# Substitutions in a minibinder against UPF0125 protein HOH24_07850

The target was UPF0125 protein HOH24_07850 from Gammaproteobacteria.

Target sequence: MSEPTITVEVAYALPNCQHVEVLQLARGVTAREALALSGLPAGFPEIDVQGCPLGVFGRRVNDDCVLQSGDRLEIYRPLTNNPRETRRRLAAEGKMKSSIAKAAEKRR

Starting binder sequence: QLEVEEVEVELEGESEEEIEELVEMNLNFYLEMLSGSRIVSVRIEYFKKNGKKYANLTFYYIPQ

A model of the two together, with the target as the first chain:
């Protein structure tokens, strides 16, 4: 018997607090719909269910992105007036490295 | 017991300012997901693949 549902994770993380919810959702569900169907908005009122940035494994996605089984929907917090705060903190702690590579040279 | 987490962030169609914000959003998300661990270092590597721009974020950490 074919399964009409897919399994997705919906993840939201705060300092010292992370929440991942595993959902069984209808095939064809979109990213915004999956957030709304999760328990995260009820548990975290600061989440803008209609407008918060969404991603799948680091890729920013549109609201209408159709999710696949095994996807992890990532709920991003909106940035404030410090868009480089994390990088500056990591650099101050000596933990940040960055580089620019030409196409195809990453695999070395 | 050093562990590694990697994410490839697609930057296609983003302005420089939007790229900065997208990278920061992913850094925040993944560091918070790893907040139970000690972060040893984080590497950001910008590259192009098939004509599209990406940032590869690599997190080196020790689970606590």
């Amino acid at each position: 018997m074919s399964e009409p549902t897919i399994t997705v994770e919906v993840a939201y993380a705060l300092p010292n607090c992370q929440h991942v919810e595993v959902l069984q959702l209808a095939r064809g569900v979109t990213a915004r719909e999956a957030l709304a169907l999760s328990g995260l908005p009820a548990g975290f009122p600061e989440i803008d269910v209609q407008g918060c940035p969404l991603g799948v494994f680091g890729r920013r996605v549109n609201d209408d992105c159709v999710l696949q089984s095994g996807d992890r929907l990532e709920i991003y917090r909106p940035l404030t007036n410090n868009p480089r705060e994390t990088r500056r903190r990591l650099a101050a702690e000596g933990k940040m490295k960055s580089s620019i590579a030409k196409a195809a040279e990453k695999r070395r | 017991q050093l562990e590694v987490e990697e994410v490839e962030v697609e930057l296609e169609g983003e302005s420089e300012e939007e790229i900065e914000e997208l990278v920061e959003m992913n850094l925040n998300f993944y560091l918070e997901m790893l907040s139970g661990s000690r972060i040893v270092s984080v590497r950001i590597e910008y590259f192009k693949k098939n004509g599209k721009k990406y940032a590869n974020l690599t997190f080196y950490y020790i689970p606590q």

All structures here were computed, and every verdict on binding is a prediction drawn from a modelled interface, not a measurement.

## Glu24→Arg and Leu34→Ala

The first candidate altered the binder's helix. Glu24 had hydrogen-bonded to target Glu85 and Thr86 and formed a salt bridge with target Arg87, while Leu34 had only grazed target Gln18. The pair was predicted to destabilize the complex severely, leaving the starting design as the baseline. No reliable pose emerged. Arginine probably suited neither the backbone hydrogen-bond donors nor the nearby positive charge.

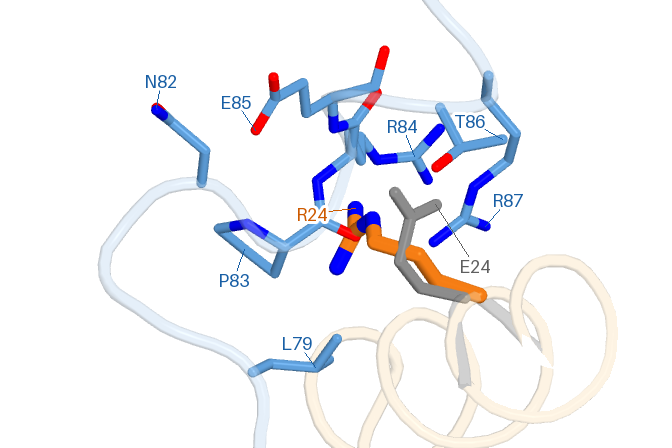
Glu24→Arg overlaid on the baseline pose near target Glu85, Thr86 and Arg87, with the old side chain gray, the new one orange and target residues blue. These views use one predicted model apiece and draw its polar contacts as dashes; the text goes by what most predictions agree on, which may be fewer bonds.

## Val7→Ala, Val9→Leu and Val42→Lys

In the binder's first strand, Val7 had rested against target Gly58, which Val9 scarcely reached. Val42, in the second strand, had contacted target Leu90 and Met96. The candidate ranked far lower and could not be placed with confidence. Putting a charge against those nonpolar side chains was one plausible cause.

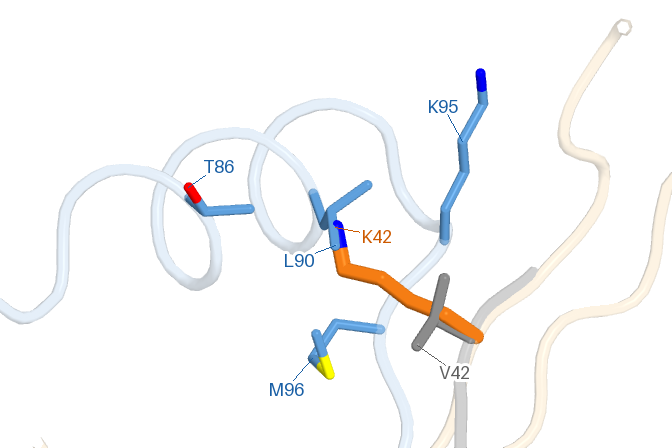
Val42→Lys overlaid on the baseline pose beside target Leu90 and Met96.

## Glu24→Asp, Tyr30→Lys, Glu32→Lys and Ser41→Glu

Besides shortening Glu24, this candidate replaced helix residues Tyr30, hydrogen-bonded to target Arg72 and Glu74, and Glu32, paired with target Arg77. Strand residue Ser41 had touched target Lys95. Predicted binding was reduced, and the pose was uncertain. Several polar contacts may have failed together.

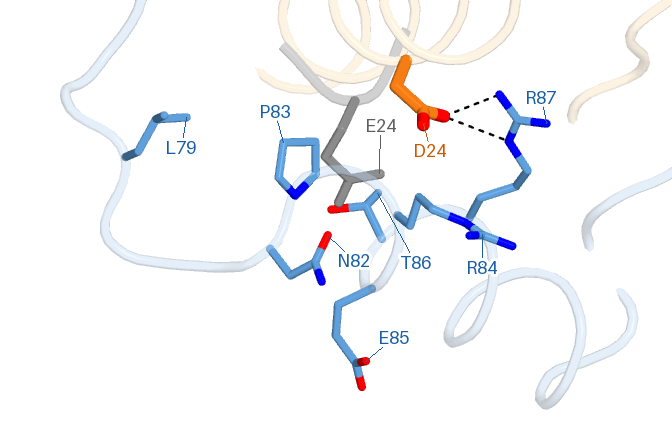
Glu24→Asp beside target Arg84, Thr86 and Arg87.

## Glu24→Asn, Glu32→Pro and Ile44→Gly

The same two binder glutamates changed along with Ile44, which had lain against target Arg87, Met96 and Ser98 while its backbone paired with the target's strand. The modelled interface deteriorated, leaving no dependable pose. Asparagine lacks glutamate's charge, proline disrupts helices and glycine loosens strands, so any of the three could have contributed.

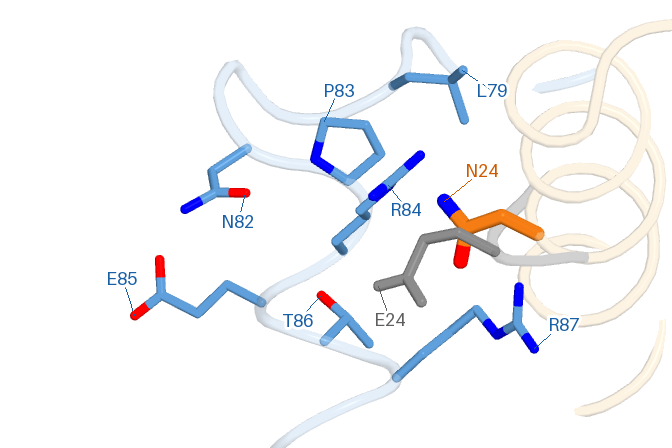
Glu24→Asn near target Glu85, Thr86 and Arg87.

## Ile19→Leu and Arg43→Glu

Binder helix residue Ile19 had made no lasting target contact, and strand residue Arg43 had leaned on target Lys97. This candidate ranked higher and became the baseline. Leu19 also lacked a steady contact, while Glu43 stayed against Lys97. A negative charge beside the lysine may have relieved repulsion, although no salt bridge appeared.

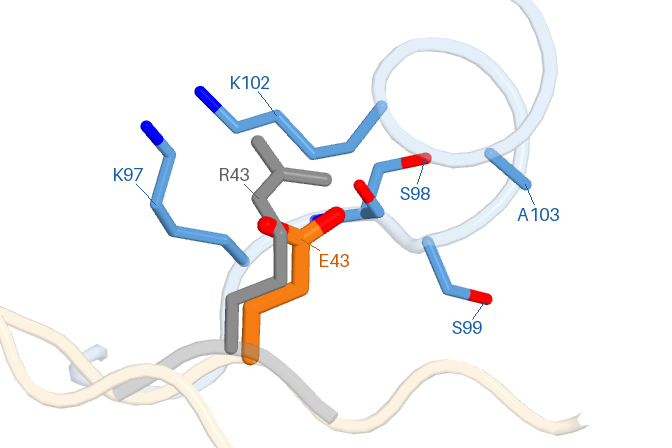
Arg43→Glu alongside target Lys97, Ser98 and Ser99.

## Leu22→Gly, Met25→Phe and Glu43→Tyr

On the binder's helix, Leu22 had contacted target Arg60, and Met25 had fitted among target Pro53, Tyr76 and Leu79. Glu43 had adjoined target Lys97. The candidate was expected to be a much weaker binder and had no credible pose. Glycine may have weakened the helix, or the rigid phenyl ring may have fitted poorly where flexible methionine had sat.

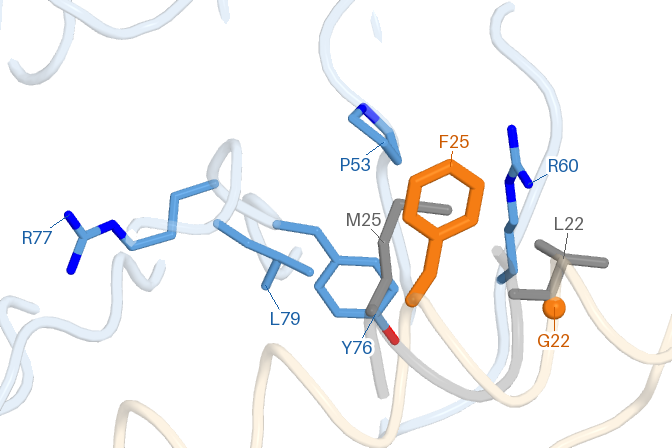
Met25→Phe and Leu22→Gly with target Pro53, Arg60, Tyr76 and Leu79.

## Val9→Ile, Glu32→Gly and Val42→Ile

Binder Val9 had brushed target Gly58, and Val42 had rested on target Leu90. Glu32 had lain across target Ala13, Leu14 and Pro15 while pairing with Arg77. The modelled interface improved greatly, and all three substitutions were carried forward.

Ile42 reached both target Leu90 and Met96, keeping a backbone hydrogen bond to Lys95 but losing one to Lys97. Ile9 and Gly32 made only light contacts. Elsewhere, binder Asn28 gained a hydrogen bond to target Arg77, and binder Phe29 and Ser35 met target Ala13 and Asn16, respectively. Fuller nonpolar packing at position 42 and less crowding at position 32 may have outweighed the lost salt bridge.

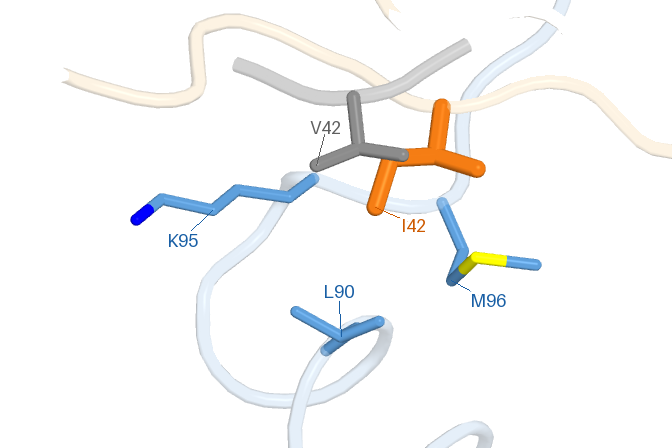
Val42→Ile beside target Leu90, Lys95 and Met96.

## Leu22→Glu, Asn26→Arg and Lys53→Tyr

Binder Leu22 had touched target Arg60, and Asn26, a helical turn away, had hydrogen-bonded to target Gly58 and Tyr76. Lys53, in the third strand, had no steady target partner. Predicted binding was improved, making this the baseline.

Glu22 formed a salt bridge with Arg60, Arg26 preserved the asparagine's contacts, and Tyr53 stayed out of the interface. Binder Ile9 and Tyr30 also gained contacts with target Gly58. The new charge pair was a plausible contributor, though it was not tested alone.

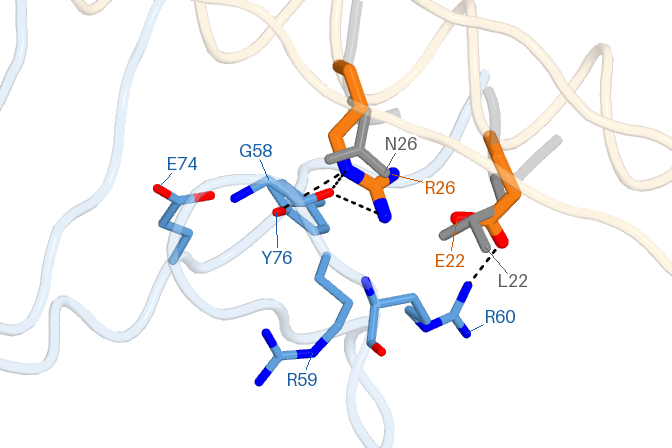
Asn26→Arg and Leu22→Glu with target Gly58, Arg60 and Tyr76.

## Glu22→Asp, Asn28→Tyr and Glu45→Tyr

In the binder's helix, Glu22 had paired with target Arg60, and Asn28 had hydrogen-bonded to target Arg77 and Thr86. Strand residue Glu45 had touched target Ala101. The substitutions were predicted to destabilize the complex markedly.

Asp22 kept its salt bridge, and Tyr45 added contact with target Ser99. Tyr28 traded its hydrogen bonds for packing against target Leu14, Pro15 and Arg77, while binder Glu24 lost its salt bridge. The bulky ring at position 28 may have disturbed the neighbouring polar network.

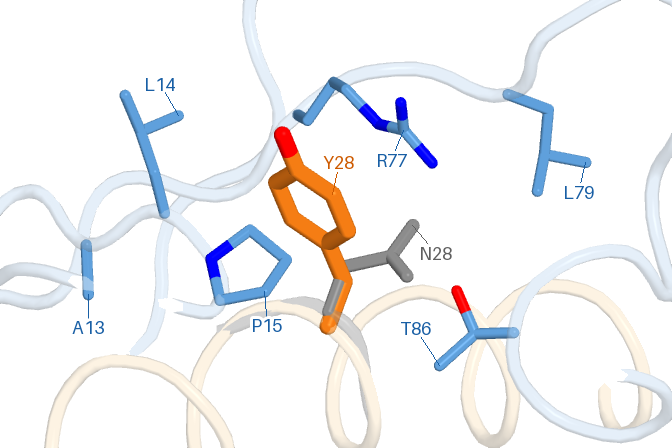
Asn28→Tyr among target Leu14, Pro15, Arg77 and Thr86.

## Glu22→Asp and Glu24→Val

The binder's partner for target Arg60 was shortened again, now alongside replacement of Glu24, which had hydrogen-bonded along target residues 85 to 87. Predicted binding was sharply reduced. Asp22 retained the salt bridge, but Val24 merely touched target Leu79 and Pro83, and binder Glu20 and Val23 lost contacts too. Losing the polar bonds of Glu24 was the likelier cause, although a cost from Asp22 could not be excluded.

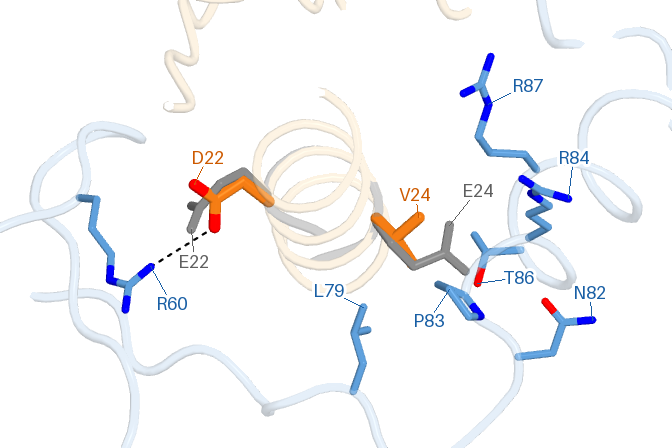
Glu24→Val and Glu22→Asp with target Arg60, Leu79, Pro83 and Arg87.

## Gln1→Gly, Val23→Ile, Lys48→Glu and Tyr54→Ser

Binder helix residue Val23 had rested on target Arg87, and strand residue Lys48 had skimmed target Ala104. Terminal Gln1 and third-strand Tyr54 had made no steady contact. The candidate was expected to be a stronger binder and replaced the baseline.

Ile23 stayed on Arg87, and the other new residues had no lasting partners. Binder Glu20 gained packing against target Arg84, but binder Met25 and Leu27 each lost some. These contacts did not clearly explain the gain.

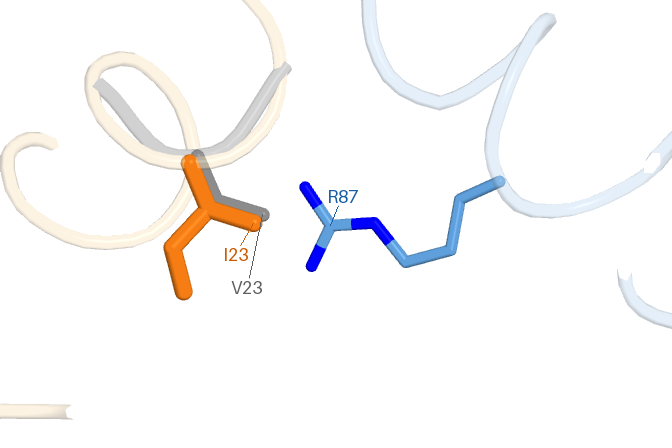
Val23→Ile next to target Arg87.

## Tyr30→Trp and Ile44→Asp

Binder Tyr30 had hydrogen-bonded to target Gly58, Arg72 and Glu74, and Ile44 had pressed against target Met96. The modelled interface deteriorated badly. Trp30 only grazed Arg72, while Asp44 maintained the strand pairing and remained beside Met96. The missing tyrosine hydroxyl and a charge against methionine were both probable costs.

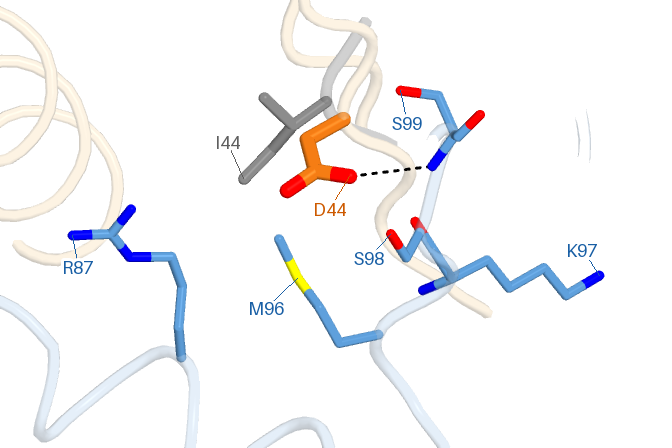
Ile44→Asp alongside target Met96, Lys97, Ser98 and Ser99.

## Leu27→Glu, Ser41→Met, Ile44→Val and Tyr46→Gln

Leu27, on the binder's helix, had contacted target Arg87 and Met96. Ser41 had lightly touched target Lys95, while the backbones of Ile44 and Tyr46 had paired with target Lys97, Ser99 and Ala101. This candidate ranked lower. Glu27 formed a salt bridge with Arg87, but none of the three new strand residues held a steady contact, and binder Glu24 lost hydrogen bonds. The added charge pair apparently could not compensate.

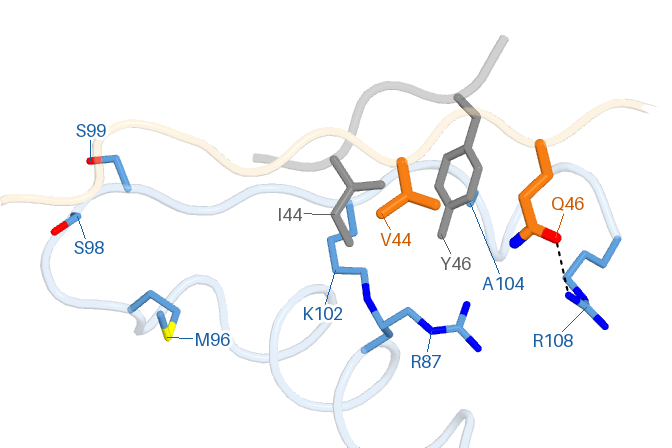
Ile44→Val and Tyr46→Gln with target Met96, Ser98 and Ser99.

## Glu24→Leu, Ser35→Gly, Ile42→Val and Ile44→Ala

Binder Glu24 had bonded to target residues 85 to 87, and loop residue Ser35 to target Asn16 and Gln18. Both isoleucines had contacted target Met96, with Ile42 also reaching Leu90. The set was predicted to destabilize the complex.

Leu24 kept some packing but no polar bonds, and Gly35 lost contact. Val42 and Ala44 preserved the backbone pairing while giving up Leu90 and Met96, respectively. The cost was probably shared among these losses.

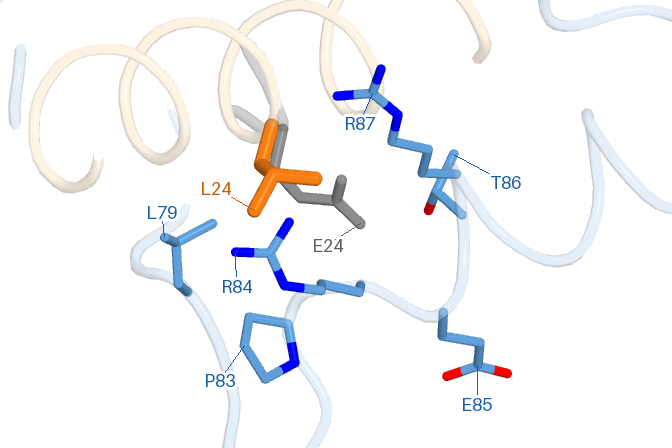
Glu24→Leu near target Leu79, Pro83 and Arg84.

## Tyr30→Ile and Ile42→Arg

Binder Tyr30 had linked target Gly58, Arg72 and Glu74, and Ile42 had covered target Leu90 and Met96. The candidate ranked far below the baseline, and its pose shifted. Ile30 made no steady contact, while Arg42 retained only Leu90 and lost its backbone hydrogen bonds. As with lysine earlier, a charged residue seemed ill suited to position 42, though the missing tyrosine may have mattered as much.

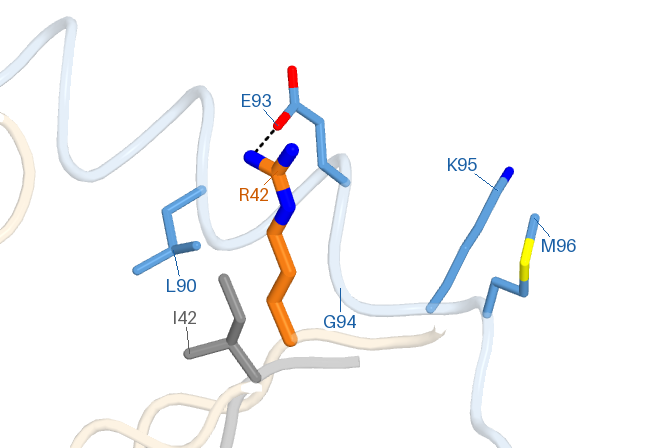
Ile42→Arg with target Leu90, Lys95 and Met96.

## Glu24→Ile, Met25→Glu and Leu27→His

In the binder's helix, Glu24 had held its polar network around target Thr86, Met25 had contacted target Pro53 and Leu79, and Leu27 had met target Arg87 and Met96. Predicted binding was greatly reduced, with no trustworthy pose. The substitutions inverted the local pattern of polar and nonpolar side chains, which probably mismatched the target surface.

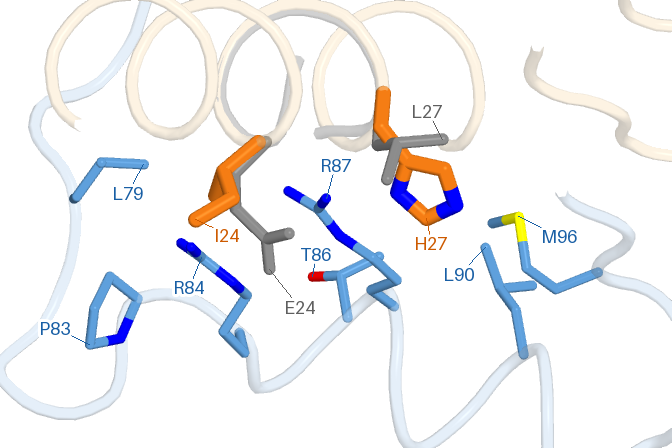
Glu24→Ile and Leu27→His overlaid on the baseline pose near target Thr86, Arg87 and Met96.

## The resulting design and what the predictions favored

The best design was the baseline established by Gln1→Gly, Val23→Ile, Lys48→Glu and Tyr54→Ser. It also carried Val9→Ile, Ile19→Leu, Leu22→Glu, Asn26→Arg, Glu32→Gly, Val42→Ile, Arg43→Glu and Lys53→Tyr. It ranked far higher than the start, with a confidently predicted interface.

Final binder sequence: GLEVEEVEIELEGESEEELEEEIEMRLNFYLGMLSGSRIVSIEIEYFEKNGKYSANLTFYYIPQ

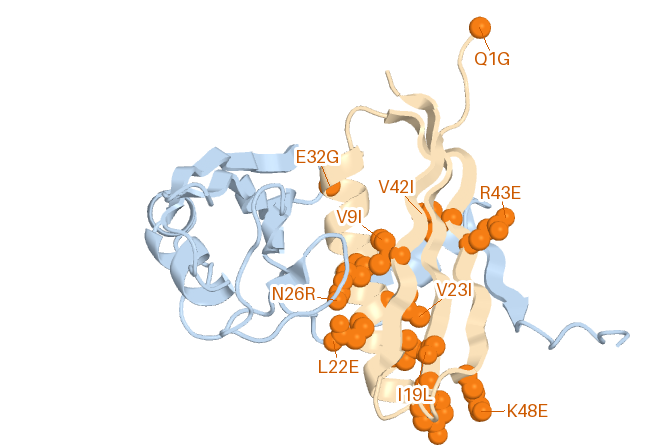
The final complex, with the target pale blue, the binder pale orange and side chains that differ from the start as orange spheres.

The predictions favored a binder helix that presented acidic side chains to the target's arginines: Glu17 to Arg84, Glu20 and Glu24 to Arg87, and Glu22 to Arg60. Glu24 also hydrogen-bonded to the target backbone, and every candidate replacing it ranked lower, though always with other substitutions present. Further along the helix, the favored designs kept hydrogen-bonding Asn28 and Tyr30 and nonpolar Met25, Leu27 and Phe29. Position 32 did not need its salt bridge.

The predictions also favored pairing the backbone of binder positions 42, 44 and 46 with target residues 95 to 101, with isoleucines at 42 and 44 covering the target's Leu90 and Met96 patch. Candidates fared worse when they included a charge at either isoleucine position, a smaller side chain at 44, a bulky ring at 28 or a replacement for Tyr30.